The starting design was an 82-residue minibinder that lay against a metallo-beta-lactamase family protein from Flavobacteriaceae, with a short strand paired to one of the target's and its helices packed alongside.

Target sequence: MTKYIPILIFCLSFQLFSQSQNELKATIIGSGSPKYNTERAGPSVLMSYKNTNILVDMGNGTQGNLDKLQVKSKDLDALLFTHHHLDHNEEFTPIFIKTLLAASQFKVVGPRPTTDLVNSVLSNYEEDIAYRLSKNNVLLVMLPIILL

Starting binder sequence: MEFTLNVEGKTPKEIIQELLEHVEGFENSEDAKKLLKKALEKGTFDPDDLLKVVRKSRDSGSEDAAMAAYLAILAYIVLANQ

Predicted complex (target, then binder):
């Protein structure tokens, strides 16, 4: 990338990357377990590799559990779907919009219906997204959504 | 529940080998084991196969099978970020 980085800055950056790059992690934040039928916590897993945070499925209760873990929308690098049953994607819309407004770049990954879901949310919330972008002076970045 | 693995100084292949070693101790984990072995042999696996395994494993009701499938997702993430 660049050969011209001051040694002090490089050493500091290496230390920070080394601490944040030491783990591969999966935290189950919603299992869909029958034991919790009255709470109906839907499937969701927070996964981390080095500096990358990926949210896998967004079932009921995902937002509240992310808040309890103090995970911010700006910290999500990808939203990943395993499939598109309601109990796996029902909190996608609010999480996606919050991440879109807060993150500099992120990916949405999943099977083919994922593109239709993303486009549907963007269409249905077009005015709200536009309002929030103008009110917060958020630089309109081309949606850095990579659909797979 | 939480899974954590130290990856300092490890190659993607070494990480996936360790994931496979964890999965080999799990019951009902054959499909996830096959994916991880394919990742070691070929350096990749079909994301459609991954998603089928994850769905089947979670629908099984087995906690071991579900965790094994999550470790296969972690392997996919490791390969995608190399």
């Amino acid at each position: 990338m660049t050969k011209y980085i001051p040694i002090l800055i490089f050493c500091l950056s290496f230390q920070l990357f080394s601490q944040s790059q030491n783990e591969l992690k999966a935290t189950i934040i919603g299992s869909g377990s029958p034991k919790y039928n009255t709470e109906r916590a839907g499937p969701s897993v927070l996964m981390s590799y080095k500096n990358t945070n990926i949210l896998v499925d967004m079932g009921n209760g995902t937002q509240g559990n992310l808040d309890k873990l103090q995970v911010k929308s700006k910290d999500l690098d990808a939203l990943l779907f395993t499939h598109h049953h309601l109990d796996h994607n029902e909190e996608f819309t609010p999480i996606f919009i919050k991440t879109l407004l807060a993150a500099s770049q992120f990916k949405v990954v999943g099977p083919r219906p994922t593109t239709d879901l993303v486009n549907s949310v963007l269409s249905n919330y077009e005015e709200d997204i536009a309002y929030r972008l103008s009110k917060n002076n958020v630089l309109l970045v081309m949606l850095p959504i990579i659909l797979l | 529940m939480e899974f954590t693995l130290n990856v300092e100084g490890k190659t993607p292949k070494e990480i996936i080998q360790e994931l496979l070693e964890h999965v080999e101790g799990f019951e009902n984990s054959e499909d996830a084991k096959k994916l991880l072995k394919k990742a070691l042999e070929k350096g990749t696996f079909d994301p459609d196969d991954l998603l089928k395994v994850v769905r089947k494993s979670r629908d099984s009701g087995s906690e071991d099978a579900a965790m094994a499938a999550y470790l296969a997702i972690l392997a996919y993430i490791v390969l995608a970020n190399q």

Binder Phe3, Leu5 and Val7 made backbone hydrogen bonds with target Ala26, Leu24 and Asn22. The binder's fourth helix covered a largely hydrophobic surface around target Leu24, Met47 and Tyr49, and its third reached the loops bearing target Thr82 and Pro111. All structures here were predicted, and every verdict on binding came from scoring their interfaces, with nothing measured. Each candidate was built on the best design so far, the template.

The first candidate had tyrosine in place of Phe3, tyrosine in place of Asn6 and leucine in place of Tyr70. Phe3 had paired with target Ala26, Asn6 had grazed target Asn22, and Tyr70 had rested on target Ile28, Val45 and Met47. With these mutations, predicted binding suffered badly. No reliable complex emerged. Leucine may have covered too little of the hydrophobic patch, but the blame could not be apportioned.

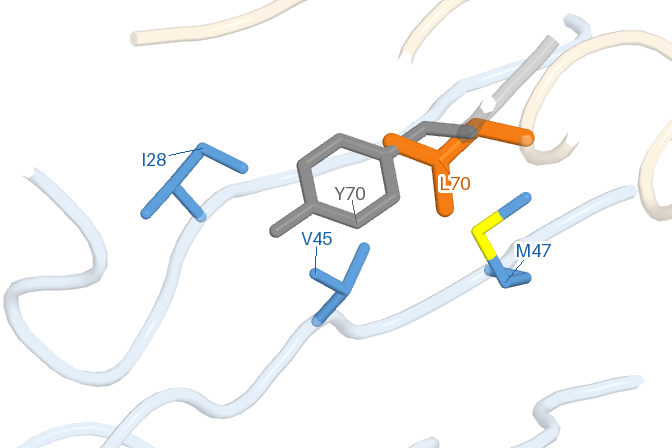
Leucine (orange) in place of binder Tyr70 (gray), with target Ile28, Val45 and Met47 in blue. Here and below, any dashes link polar atoms that lie close in one sampled model; the text follows the consensus of the predictions, so the two can differ.

Next came phenylalanine in place of Met1, arginine in place of Glu8 and phenylalanine in place of Tyr70. Met1 had packed and hydrogen-bonded against target Ile28, Glu8 had touched target Asn22, and Tyr70 had covered the patch around target Val45. This candidate was expected to fall far short of the template. Its placement was too uncertain to show whether the missing hydroxyl or another change mattered.

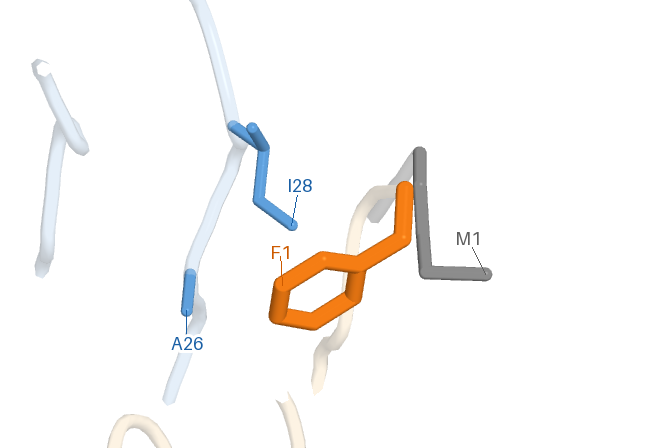
Phenylalanine in place of binder Met1, overlaid on the template's pose, near target Ala26 and Ile28.

One candidate had only methionine in place of Leu5, which had met target Leu24 through both backbone and side chain. With methionine introduced, predicted affinity rose, and this became the template. Met5 kept both interactions, while binder Glu2 lost a salt bridge to target Lys25. A flexible hydrophobic chain may have fitted better, though the contacts did not explain the gain.

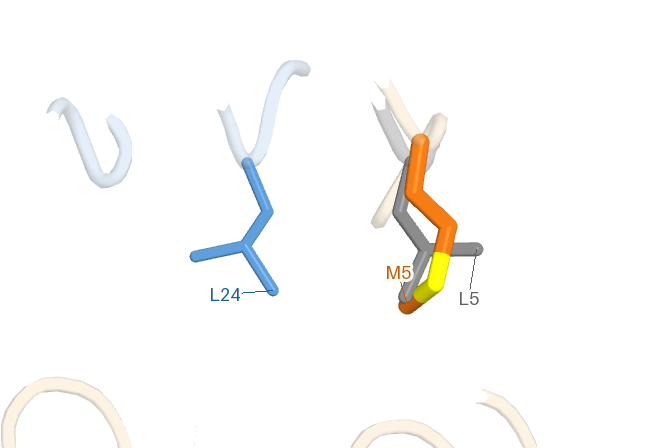
Methionine in place of binder Leu5, beside target Leu24.

Leucine in place of Phe3 was then combined with aspartate in place of Asn6 and lysine in place of Leu74. Phe3 and Asn6 lay along the paired strand, while Leu74 had packed on target Leu24, Lys25, Ala26 and Met47. Here computed binding suffered severely. There was no trustworthy pose, and burying a charge among those mostly nonpolar neighbours was a plausible cause.

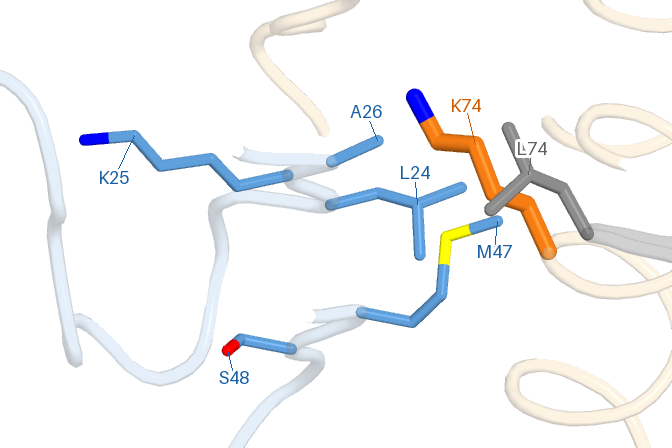
Lysine in place of binder Leu74, with target Leu24, Lys25, Ala26 and Met47.

The following candidate carried aspartate in place of Glu2, tryptophan in place of Tyr76 and leucine in place of Ile77. Glu2 had only brushed target Lys25 to Thr27, Tyr76 had skimmed target Leu148, and Ile77 had sat on target Met47, Tyr49 and Ile54. It was expected to surpass the template, and all three mutations were carried forward. Asp2 touched target Thr27 and hydrogen-bonded to the backbone of target Ile28, which binder Met1 released. Trp76 reached target Leu80, and Leu77 added target Thr52. Broader hydrophobic coverage and the new hydrogen bond could each have helped.

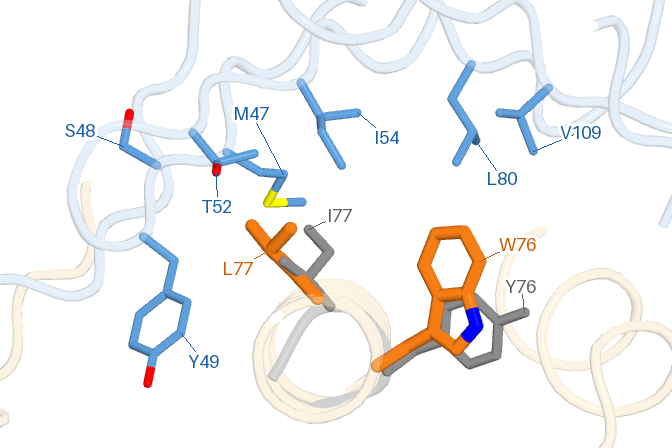
Leucine in place of binder Ile77 and tryptophan in place of Tyr76, with target Met47, Tyr49, Thr52, Ile54 and Leu80.

Threonine in place of Val7 was tried alone. The valine, just past the binder's strand, had bonded to the backbone of target Asn22 and packed on that residue and target Glu23. With threonine there, modelled affinity fell. Thr7 added a hydrogen bond to the same backbone and touched target Tyr49, but binder Ile15 lost that ring. The extra bond apparently did not repay the altered packing.

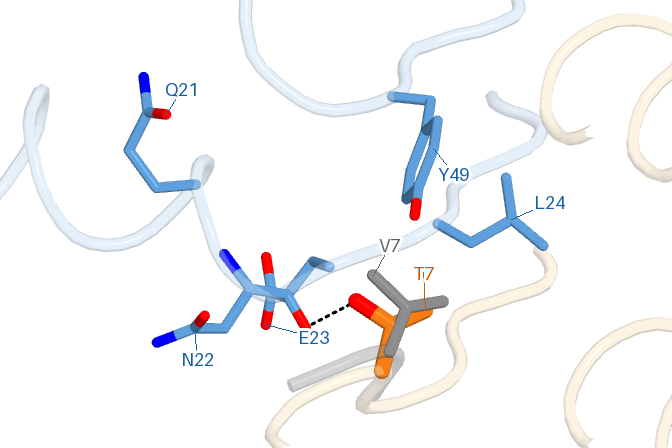
Threonine in place of binder Val7, with target Asn22, Glu23 and Tyr49.

Another candidate had threonine in place of Gln17, a first-helix residue without lasting target contact. Predicted binding was essentially unaffected, and the template stayed. Thr17 also remained clear of the target, which probably explained the indifference.

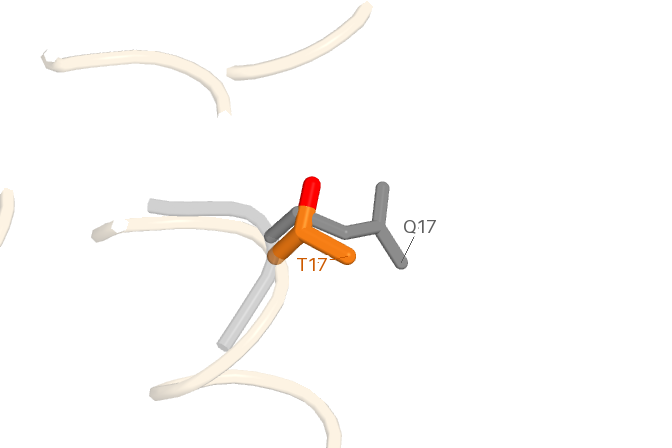
Threonine in place of binder Gln17, with no target residue near enough to draw.

Tyrosine in place of Asp2 came with histidine in place of Glu8 and serine in place of Ile15. Asp2 had held target Thr27 and Ile28, Glu8 had touched target Asn22, and Ile15 had leaned on target Tyr49. The candidate was expected to fall well short of the template. His8 hydrogen-bonded to target Asn22, but Tyr2 lost the bond to target Ile28 and lay on target Lys25. Neither Ser15 nor binder Val78 now reached target Tyr49, so uncovering that ring may have contributed.

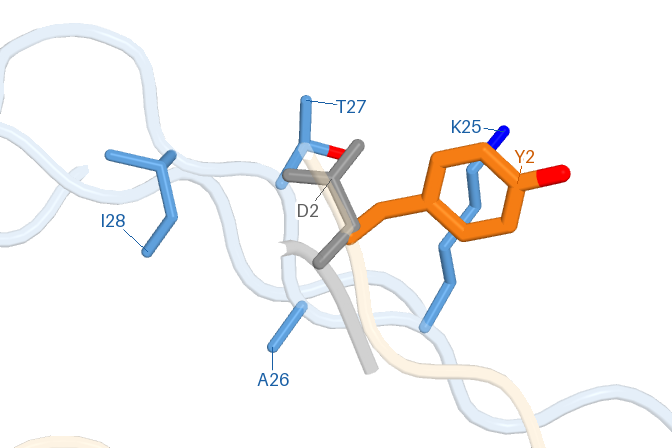
Tyrosine in place of binder Asp2, along target Lys25 to Ile28.

Threonine in place of Val7 returned, with lysine in place of Glu21 and aspartate in place of Arg55. Val7 had touched target Asn22 and Glu23, Glu21 had no persistent partner, and Arg55 had lain on target His83. With these introduced, computed affinity dropped. Thr7 again made its extra bond, Lys21 stayed out of contact, and Asp55 hydrogen-bonded to target His83. Threonine had been unfavourable alone and might have accounted for the decline.

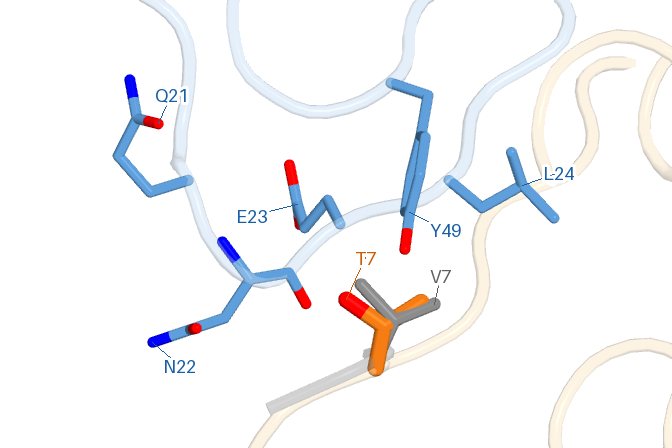
Threonine in place of binder Val7, with target Asn22, Leu24 and Tyr49.

The next set was asparagine in place of Glu8, alanine in place of Leu51 and glutamine in place of Leu74. Glu8 had touched target Asn22, Leu51 target Pro111 and Leu148, and Leu74 target Leu24, Lys25 and Met47. Predicted binding suffered. Asn8 kept its neighbour, but Ala51 lost target Pro111, and Gln74 put an amide against target Leu24 and Met47. Both changes plausibly weakened hydrophobic packing.

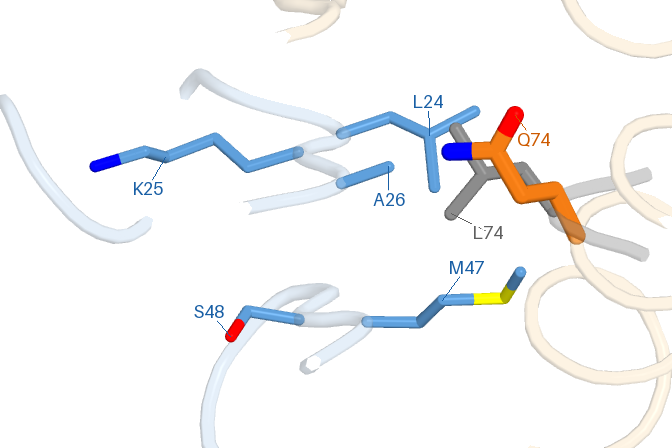
Glutamine in place of binder Leu74, with target Leu24, Lys25 and Met47.

Tryptophan in place of Leu19 altered a first-helix residue that had packed on target Leu24. This candidate was expected to bind far less well than the template. It found no convincing position on the target. The indole was probably too bulky, crowding either the interface or the binder's own core.

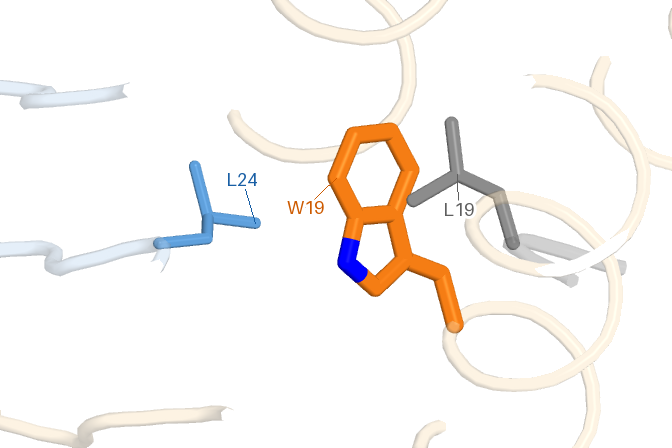
Tryptophan in place of binder Leu19, beside target Leu24.

Valine in place of Glu8 was joined by phenylalanine in place of Leu74 and lysine in place of Leu77. Glu8 had bordered target Asn22, while the leucines had flanked target Met47, with Leu77 also on target Tyr49, Thr52 and Ile54. With these in, modelled affinity fell sharply. No dependable complex formed, perhaps because of a rigid ring at 74, a buried charge at 77, or both.

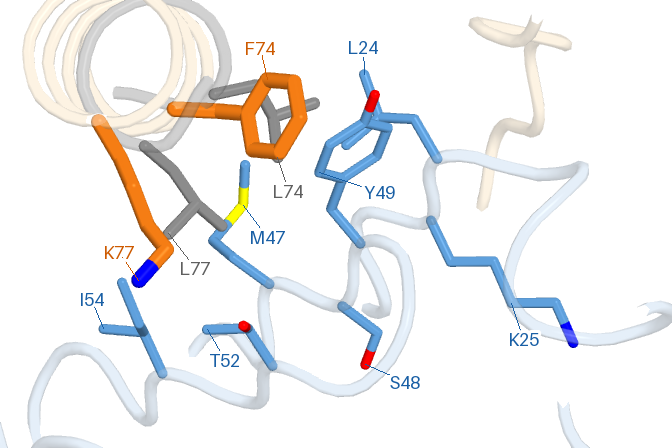
Phenylalanine in place of binder Leu74 and lysine in place of Leu77, with target Leu24, Met47, Tyr49 and Ile54.

Methionine in place of Val7 revisited the contact with target Asn22 and Glu23. On this mutation alone, computed binding suffered. Met7 kept the backbone bond and stretched to target Leu24, Tyr49 and Lys50, but binder Ile15 lost target Tyr49 and binder Asn81 lost a hydrogen bond to target Thr52. Together with the threonine results, this suggested that the site suited something both compact and nonpolar.

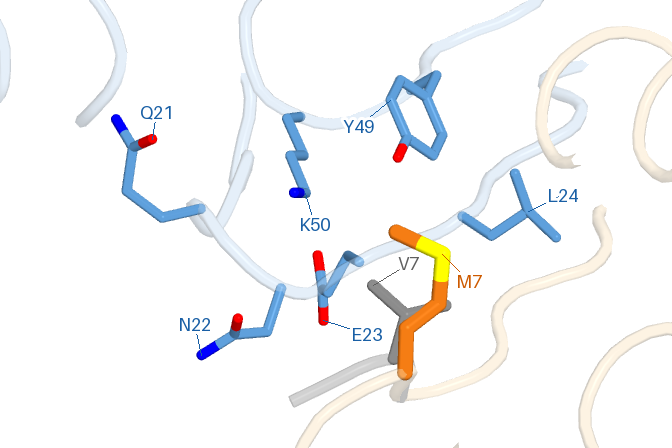
Methionine in place of binder Val7, with target Asn22, Leu24, Tyr49 and Lys50.

Serine in place of Arg55 and glutamate in place of Arg58 accompanied glutamine in place of Leu74. The arginines had touched target His83 and Pro43 respectively, and Leu74 target Leu24, Lys25 and Met47. The candidate was expected to trail the template. Ser55 stayed on target His83. Glu58 hydrogen-bonded to target His88 but approached the like charge of target Asp57, and Gln74 bonded to the backbone of target Ser48 as nearby packing loosened. Repulsion and a buried amide may have outweighed the new bonds.

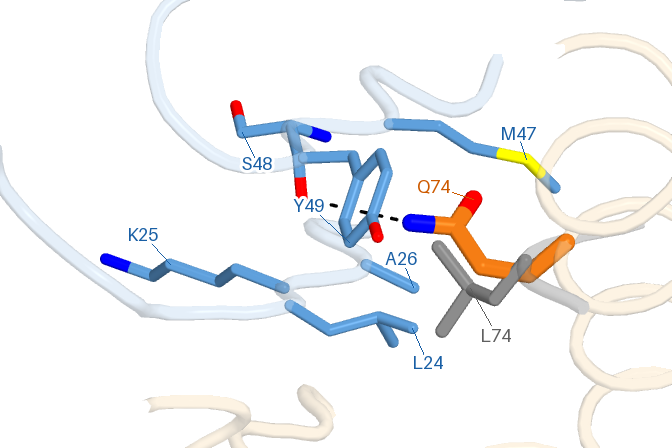
Glutamine in place of binder Leu74, with target Leu24, Met47 and Ser48.

Then came lysine in place of Met5, glycine in place of Arg58 and leucine in place of Asn81. Met5 had paired with target Leu24, Arg58 had touched target Pro43, and Asn81 had rested on target Tyr49 while bonding to target Thr52. With these introduced, predicted affinity plunged. The pose was unreliable, leaving a charge beside target Leu24, a helix-weakening glycine and a lost hydrogen bond all as suspects.

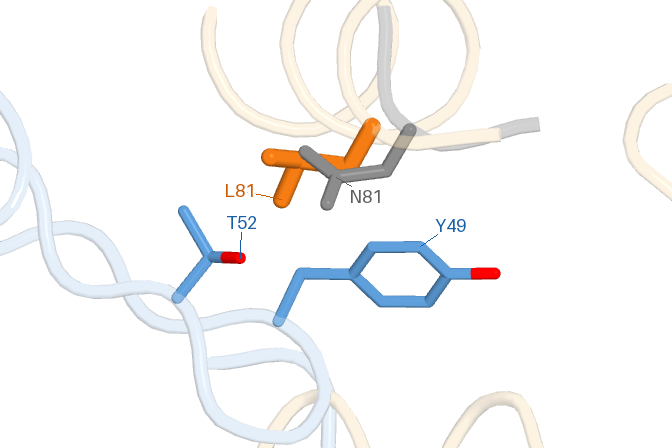
Leucine in place of binder Asn81, overlaid on the template's pose, near target Tyr49 and Thr52.

Tyrosine in place of Phe3 reappeared with aspartate in place of Glu8 and alanine in place of Met67. Phe3 had paired with target Ala26, Glu8 had touched target Asn22, and Met67 had grazed target Ile28. Modelled binding suffered. Tyr3 and Asp8 kept their partners, but neither Ala67 nor binder Tyr70 reached target Ile28. These small changes did not clearly explain the loss.

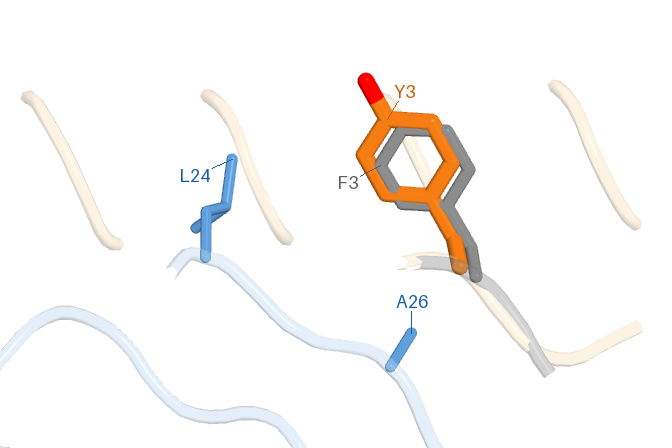
Tyrosine in place of binder Phe3, with target Leu24 and Ala26.

A further candidate had valine in place of Pro47, methionine in place of Arg58 and methionine in place of Leu74. Pro47 had touched target Leu148, Arg58 target Pro43, and Leu74 target Leu24, Lys25 and Met47. It was expected to surpass the template, and replaced it. Val47 stayed on target Leu148, Met58 settled on target Thr82 and His83, and Met74 reached target Ala26 alongside Leu24 and Met47. Binder Leu51 also gained target Val109 and Gly110. Closer nonpolar packing was the likely benefit, though no one mutation could be credited.

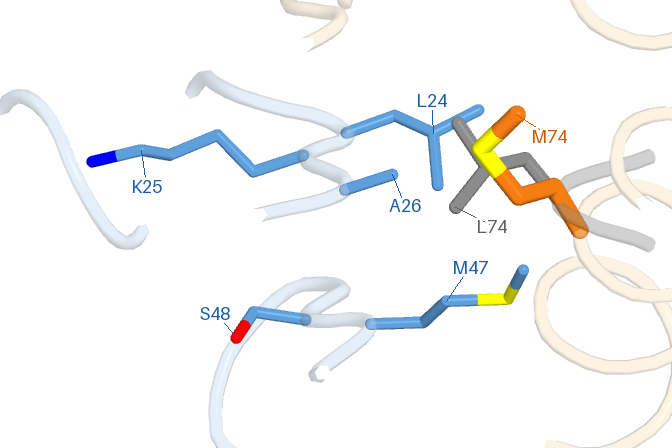
Methionine in place of binder Leu74, with target Leu24, Ala26 and Met47.

That candidate was the best overall, with a confidently modelled interface and far better predicted binding than the start. It carried Asp2, Met5, Val47, Met58, Met74, Trp76 and Leu77.

Final binder sequence: MDFTMNVEGKTPKEIIQELLEHVEGFENSEDAKKLLKKALEKGTFDVDDLLKVVRKSMDSGSEDAAMAAYLAIMAWLVLANQ

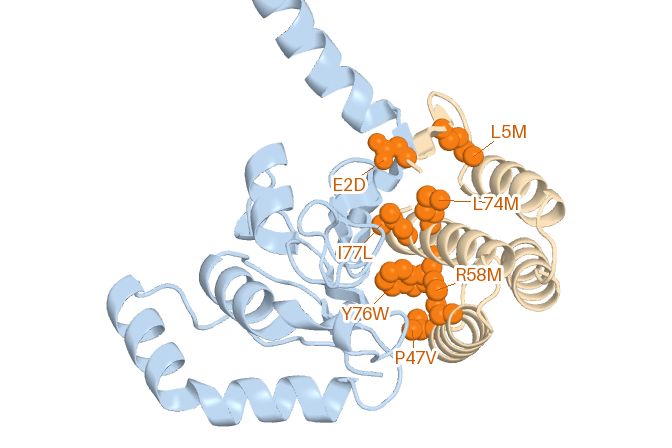
The final complex, with the target pale blue, the binder pale orange and the side chains changed from the start as orange spheres.

For this target, the predictions favoured backbone pairing along target Asn22 to Ala26, backed by hydrophobic cover of target Leu24, Met47 and Tyr49. On the binder, single mutations supported methionine at 5, valine at 7 and leucine over tryptophan at 19. Combined mutations pointed, less firmly, to flexible nonpolar chains at 58 and 74, aliphatic ones at 15, 51 and 77, tryptophan at 76, and hydrogen bonding from Asp2 and Asn81. Tyr70 seemed worth keeping, although it was never tested alone. The predictions argued against lysine at 5, 74 or 77, an amide or ring at 74, and an acid near target Asp57, and they did not reward extra hydrogen bonds that came at the expense of packing.